Editing a minibinder against ATP synthase subunit delta

The target is ATP synthase subunit delta from Photobacterium.

Target sequence: MSDENSIARPYAKAAFEFAKEHDSLASWSDMLAFASQVIDELQASEVMASVSDKAVWSQIVVDVCGENIDPYFTNFLKILAENDRLFLITDIKASFEEIVASFQRTKLVSVIVAEPLQLSQAENLTKALEAKYQCSIELDIDVNEELMGGMVLKDGETVLDGSIKHAVDSLSSRLHS

Starting binder sequence: MSEKEVKEAFKRLYKMYKDAKENKRSPEELSKELQELGKEMREEKNALYKLIFAILFKIVLRLIQARESR

A model of the two together, with the target as the first chain:
Amino acid sequence: MSDENSIARPYAKAAFEFAKEHDSLASWSDMLAFASQVIDELQASEVMASVSDKAVWSQIVVDVCGENIDPYFTNFLKILAENDRLFLITDIKASFEEIVASFQRTKLVSVIVAEPLQLSQAENLTKALEAKYQCSIELDIDVNEELMGGMVLKDGETVLDGSIKHAVDSLSSRLHS
Amino acid sequence: MSEKEVKEAFKRLYKMYKDAKENKRSPEELSKELQELGKEMREEKNALYKLIFAILFKIVLRLIQARESR
Repeated sequence: MSDENSIARPYAKAAFEFAKEHDSLASWSDMLAFASQVIDELQASEVMASVSDKAVWSQIVVDVCGENIDPYFTNFLKILAENDRLFLITDIKASFEEIVASFQRTKLVSVIVAEPLQLSQAENLTKALEAKYQCSIELDIDVNEELMGGMVLKDGETVLDGSIKHAVDSLSSRLHS
Repeated sequence: MSEKEVKEAFKRLYKMYKDAKENKRSPEELSKELQELGKEMREEKNALYKLIFAILFKIVLRLIQARESR
């Protein structure tokens, strides 16, 4: 498979997944911002305009931004340098921040249903939850045939009372005669 | 300056950058250390290291000045 000339998004996604896994999103955002500023100043420098050797540019960025700061970030920069993509760092930073912003505004909701949801039902549920929580919603749908129908929604430690069993129990207490 | 001393200077610049962004040291403290480091780097003869230092100095100084102005 041939590499694309501009693949900033995949690199940003890889950095995001690593930083999320290691609980270091803020740290990586700072390091990417710093590296982006270094690259911007290098590109604006008339002195560096006379330097055609991309290996020199790569070594500058790696020496400044990575080697003395964070070994994982250093490895990331070395990978970019090896693939001749270090000058994408500004685009990678922008894409990384976009992914982080979307992640932080996205609520993961676990849904347990008695029967598989149709696509339109899942879309409608997503839209209803988006309106309720005022953020993007990602559904993690599981089927449990032992439910009487309806659904159970879980938001971390909070369980939403959406099951038909619960609704029936609630209605039964009101119709006691 | 030795390669080790130059890399240590770059590490100090990054720490000043981080501290300025996180409001951990006052602009006056950061300006003083930045000025001290500038004096140290005047003796560096490697053109590439001087360029790197000038770039980092500018980035840090800009951030310090932004904090002084809001």

Every structure and outcome here comes from computation, and none from a laboratory measurement.

The first candidate carries Y17R and I55F, and scores far below the starting design. Originally, binder Tyr17 in helix 1 rests against target Phe34 and hydrogen-bonds to Gln37, while binder Ile55 in helix 3 meets target Glu41 and Leu42. The candidate has no reliable binding pose. Arginine may replace the ring poorly, or phenylalanine may crowd its site.

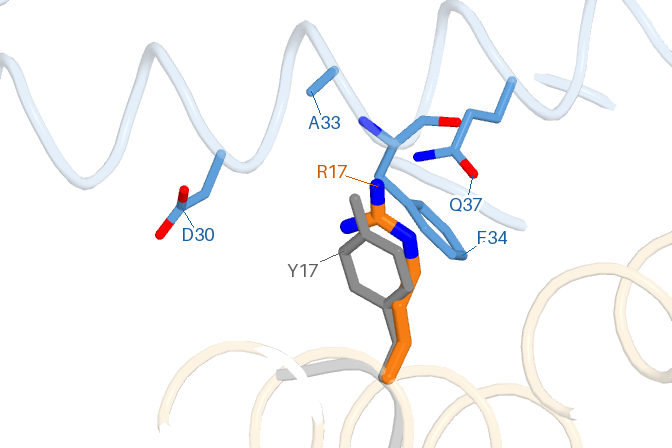
Y17R overlaid on the earlier pose near target Asp30, Ala33, Phe34 and Gln37, with the old side chain gray, the new one orange and target residues blue. The close-ups each come from a single predicted structure, whose polar contacts are dashed; the discussion ignores those that don't recur across predictions.

Pairing Y17N with L48I gives a poorer predicted binder than the start, and its placement is uncertain. Asparagine can hydrogen-bond, but offers little of tyrosine's reach or nonpolar surface. In helix 3, binder Leu48 touches target Ile60, and isoleucine moves its branch closer to the backbone, which could alter that fit.

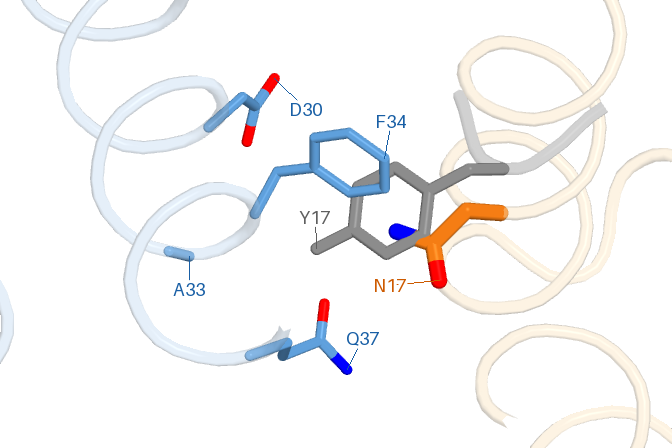
Y17N beside target Asp30, Ala33, Phe34 and Gln37.

Together, K11L, Y17S, L48F and I59Y are predicted to be highly damaging. No dependable pose emerges. Serine removes the binder ring that covered target Phe34, and leucine replaces the helix 1 lysine beside target Asn68. Large rings take the places of binder Leu48 and Ile59, the latter previously nestled against target Gln37, Val38 and Glu41. Lost contact and crowding are both plausible causes.

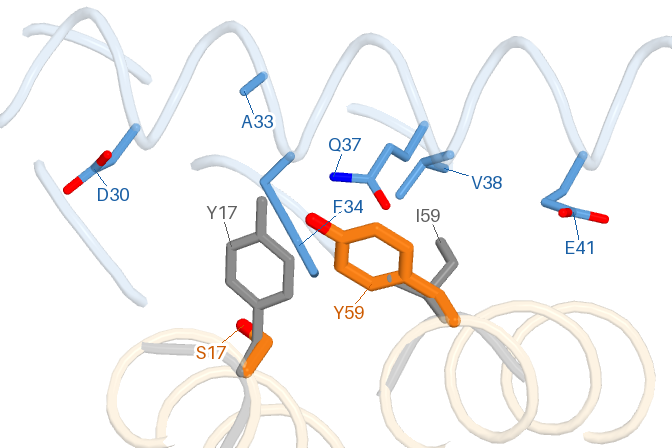
I59Y and Y17S overlaid on the earlier pose, near target Phe34, Gln37, Val38 and Glu41.

The next candidate combines K11L and K58F and scores far below the start, which remains the best design so far. Binder Lys58, in helix 3, had lain against target Glu41 and formed a salt bridge with it, something phenylalanine cannot do. Removing two positive charges near an acidic surface may be costly, although the pose is too uncertain to confirm this.

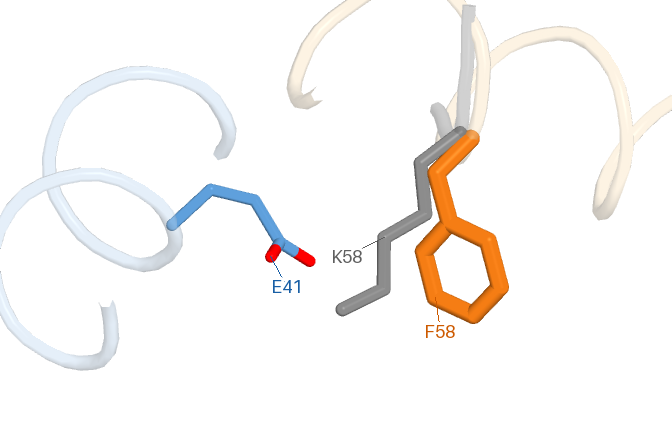
K58F overlaid on the earlier pose beside target Glu41.

With K18M and I52E, the design is a better predicted binder, and both edits are carried forward. Binder Lys18 in helix 1 only grazed target Asp30, whereas methionine settles against it. In helix 3, binder Glu52 preserves isoleucine's contacts with target Ile60 and Val64, presumably through its carbon stem, and also reaches Asp63. That brings two negative charges together, so the contacts do not fully explain the gain.

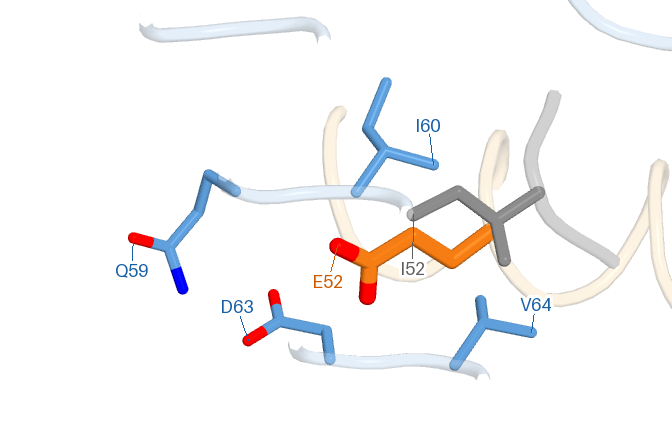
I52E among target Gln59, Ile60, Asp63 and Val64.

A candidate bearing K11G, M18A, L51F and K58N scores far below this new best design, with no trustworthy pose. Alanine trims the binder side chain that met target Asp30, asparagine gives up the salt bridge to target Glu41, and glycine tends to destabilize a helix. Phenylalanine also adds bulk where binder Leu51, in helix 3, touched target Met48 and Ile60. Any of these could contribute.

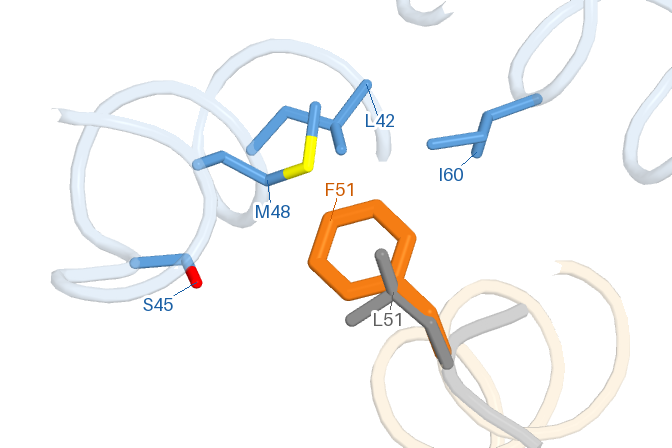
L51F overlaid on the earlier pose near target Leu42, Ser45, Met48 and Ile60.

The set Y17I, L48E, E52W and I59V is predicted to be very damaging. The binder loses its hydrogen bond donor to target Gln37, puts a charge where Leu48 met target Ile60, and introduces a bulky ring near target Asp63 and Val64. Valine at binder position 59 is a milder change, but without a reliable pose or separate edits, its effect is unknown.

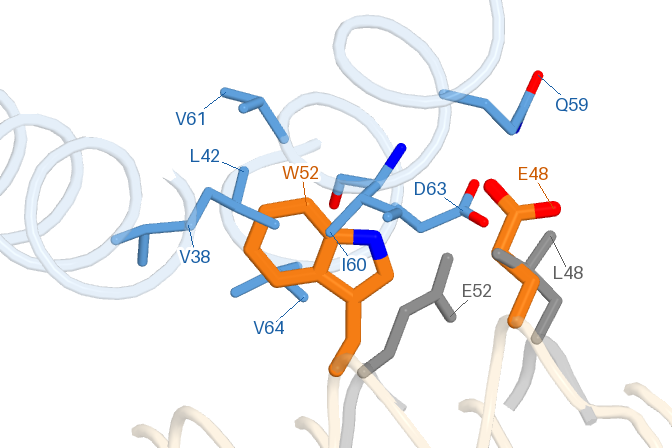
E52W and L48E overlaid on the earlier pose near target Ile60, Asp63 and Val64.

Combining F10Y, Y17L, M18R and L56M produces a much poorer predicted binder whose position on the target is unresolved. In the best design so far, binder Phe10 in helix 1 meets target Asp63 and Val64, and binder Leu56 in helix 3 bridges target Phe34 and Val64. An added hydroxyl and a more flexible chain may disturb this packing. Binder position 17 again loses its ring, and any attraction between the new Arg18 and target Asp30 is not enough to compensate.

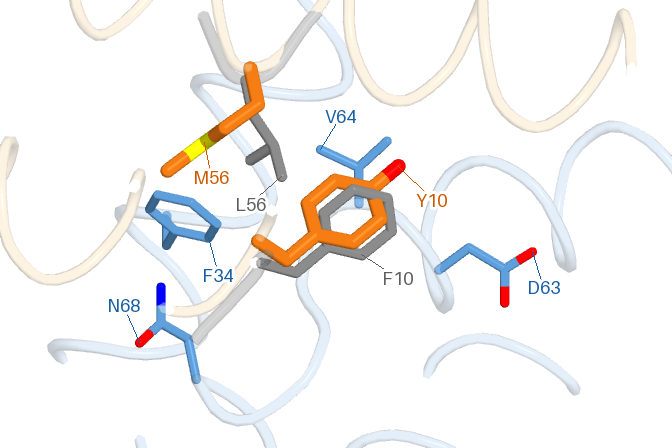
L56M and F10Y near target Phe34, Asp63, Val64 and Asn68.

The candidate with Y17W, S26P, I59V and R62K scores far above the best design so far, and all four edits are kept. Binder Trp17 retains the contacts with target Phe34 and Gln37, including the hydrogen bond, and spreads onto Asp30 and Ala33. Its broader ring, with an NH donor, seems well suited to this partly polar patch. Binder Val59 keeps isoleucine's partners and adds target Phe34, perhaps because a smaller side chain allows a closer approach.

In helix 3, binder Lys62 preserves arginine's salt bridge to target Glu41, while Pro26 sits in a binder loop with no lasting target contact. The gain comes even though binder Lys58 loses its salt bridge and Lys11 leaves target Asn68. It cannot be assigned to a single edit.

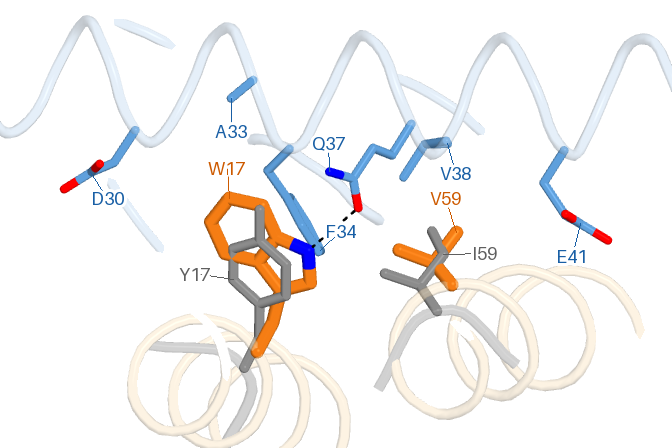
Y17W and I59V against target Asp30, Ala33, Phe34, Gln37, Val38 and Glu41.

Adding Y14R and E22H, both in helix 1, is predicted to be advantageous, and this candidate becomes the best design so far. Binder Tyr14 had touched target Phe34 and Ile69. Arginine instead lies along the target from Cys65 to Asn68, forms a salt bridge with Glu67, and hydrogen-bonds to the backbone of Asp63, Val64 and Cys65, with a further backbone hydrogen bond involving Asn68. The end of a target helix exposes carbonyl oxygens here, natural partners for a positive group.

Binder His22 replaces a likely repulsion from target Asp30 with a hydrogen bond, so either edit could help. Elsewhere, binder Leu51 gains contact with target Val47 and Lys62 settles against Glu41, while binder Lys7 loses target Glu67 and Asn68, and Phe10 loses Val64.

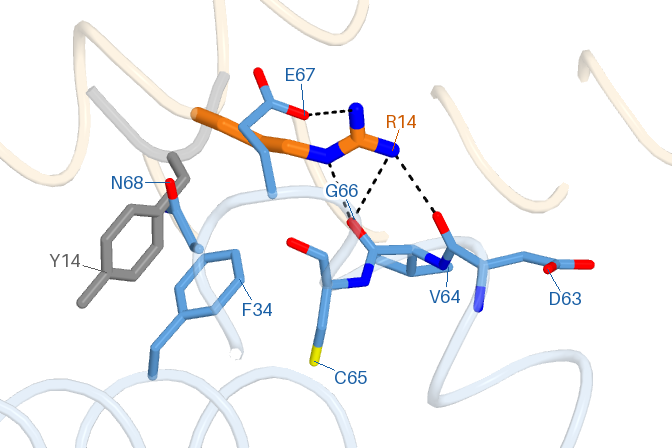
Y14R near target Phe34 and the stretch from Asp63 to Asn68.

With W17D, L48W, K58E and V59T, the design scores far lower and has no convincing pose. Aspartate removes the binder ring from target Ala33, Phe34 and Gln37, and binder Glu58 would face the like charge of target Glu41. Tryptophan may be too large beside target Ile60, and threonine brings a hydroxyl to a site lined partly by target Phe34 and Val38.

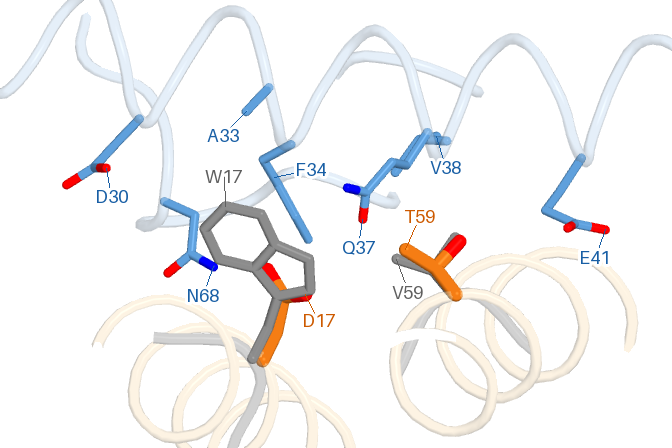
W17D and V59T overlaid on the earlier pose near target Asp30, Phe34, Gln37, Val38 and Glu41.

The edits K11A and A66R are predicted to be tolerated, leaving the outcome about the same, and neither is carried forward. Binder position 11 just brushes target Glu67 as either lysine or alanine. Binder Arg66, in helix 3, makes only a glancing contact with target Gln37, where alanine had no persistent partner. Both positions appear peripheral in this design.

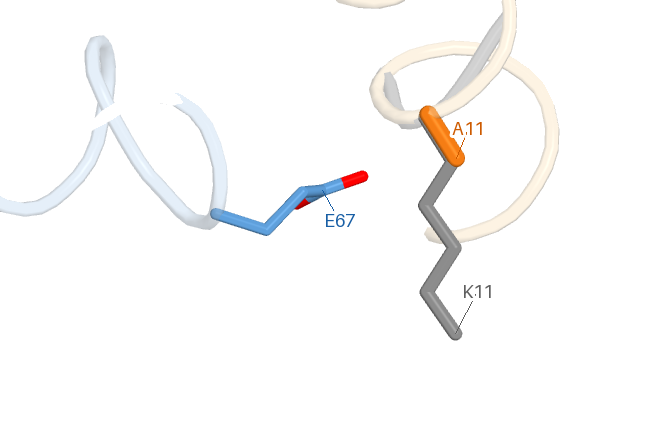
K11A beside target Glu67.

E52H with I55Y makes a far poorer predicted binder, with no clear pose. Histidine removes the negative charge near target Asp63, which might seem helpful, but it also changes the binder's shape against Val64. Tyrosine replaces the compact binder Ile55 next to target Glu41 and Leu42. Rings at either position have appeared only in much weaker candidates, suggesting limited room, though never as lone edits.

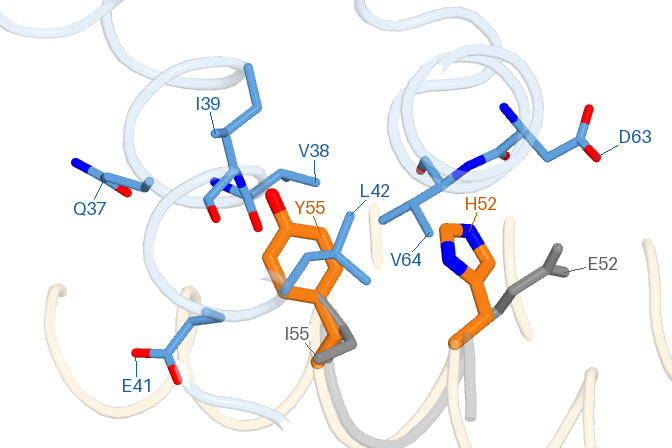
I55Y and E52H overlaid on the earlier pose near target Glu41, Leu42, Asp63 and Val64.

The pair R14S and L51S scores far below the best design so far. Binder Ser14 hydrogen-bonds to target Asn68, but loses arginine's salt bridge and its bonds to the end of the target helix. Binder Ser51 no longer holds a contact with target Val47 or Met48. Although binder Ile55 picks up target Val64, both serines seem too short to do their predecessors' work.

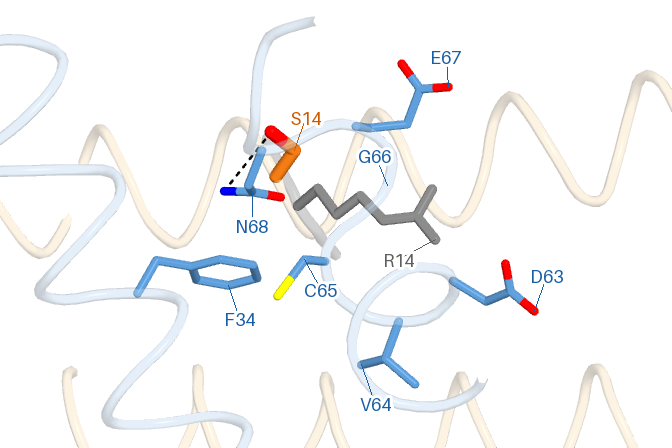
R14S near target Phe34 and the stretch from Asp63 to Asn68.

A candidate with K11R, L51Y, L56I and V59T is also a much poorer predicted binder. Binder Arg11 still only skims target Glu67, and Ile56 keeps leucine's contacts with target Phe34 and Val64. Binder Tyr51 leaves target Val47, retains Met48, and reaches Leu42 and Ser45, hydrogen-bonding to the latter. Binder Thr59 keeps only target Gln37, losing Phe34, Val38 and Glu41. Binder Ile55 gains target Val64, but Arg14 loses its salt bridge to Glu67 and Lys62 no longer rests against Glu41. These losses probably outweigh the new contacts.

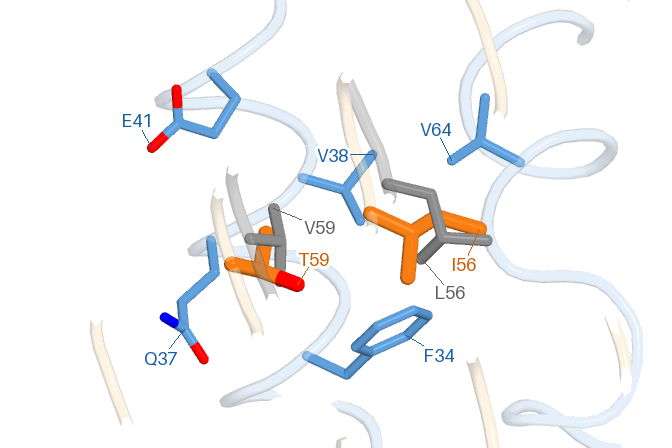
V59T and L56I near target Phe34, Gln37, Val38, Glu41 and Val64.

The best design overall carries Y14R, Y17W, K18M, E22H, S26P, I52E, I59V and R62K. It scores far above the start, and its interface is predicted with confidence.

Final binder sequence: MSEKEVKEAFKRLRKMWMDAKHNKRPPEELSKELQELGKEMREEKNALYKLEFAILFKVVLKLIQARESR

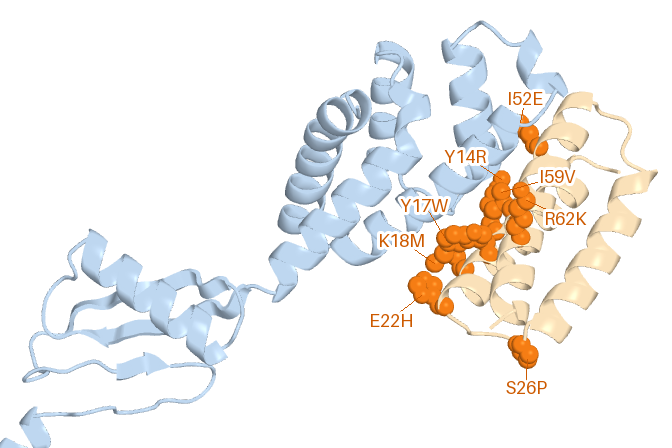
The final complex, with the target pale blue, the binder pale orange and the side chains that differ from the start shown as orange spheres.

For this target, the predictions favor a nonpolar center with polar partners around it, although edits were always tested in groups. In binder helix 1, they favor a large hydrogen-bonding ring, Trp17, over target Phe34 and Gln37. They also favor a long, positive Arg14 at the target's helix end and Glu67, and a hydrogen-bonding His22 near target Asp30. In binder helix 3, they favor aliphatic side chains: Leu48 on target Ile60, Leu51 on Val47 and Met48, Ile55 on Leu42, Leu56 on Phe34 and Val64, and Val59 on Phe34 and Val38. Binder Lys58 and Lys62 suit target Glu41, and binder Glu52 is accommodated despite the nearby target Asp63.

The predictions argue against losing the ring at binder position 17, shortening Arg14, or replacing Lys58 with a neutral or acidic residue. They also disfavor aromatic rings at binder positions 48, 51, 52, 55 and 59, and small polar side chains at 51 and 59.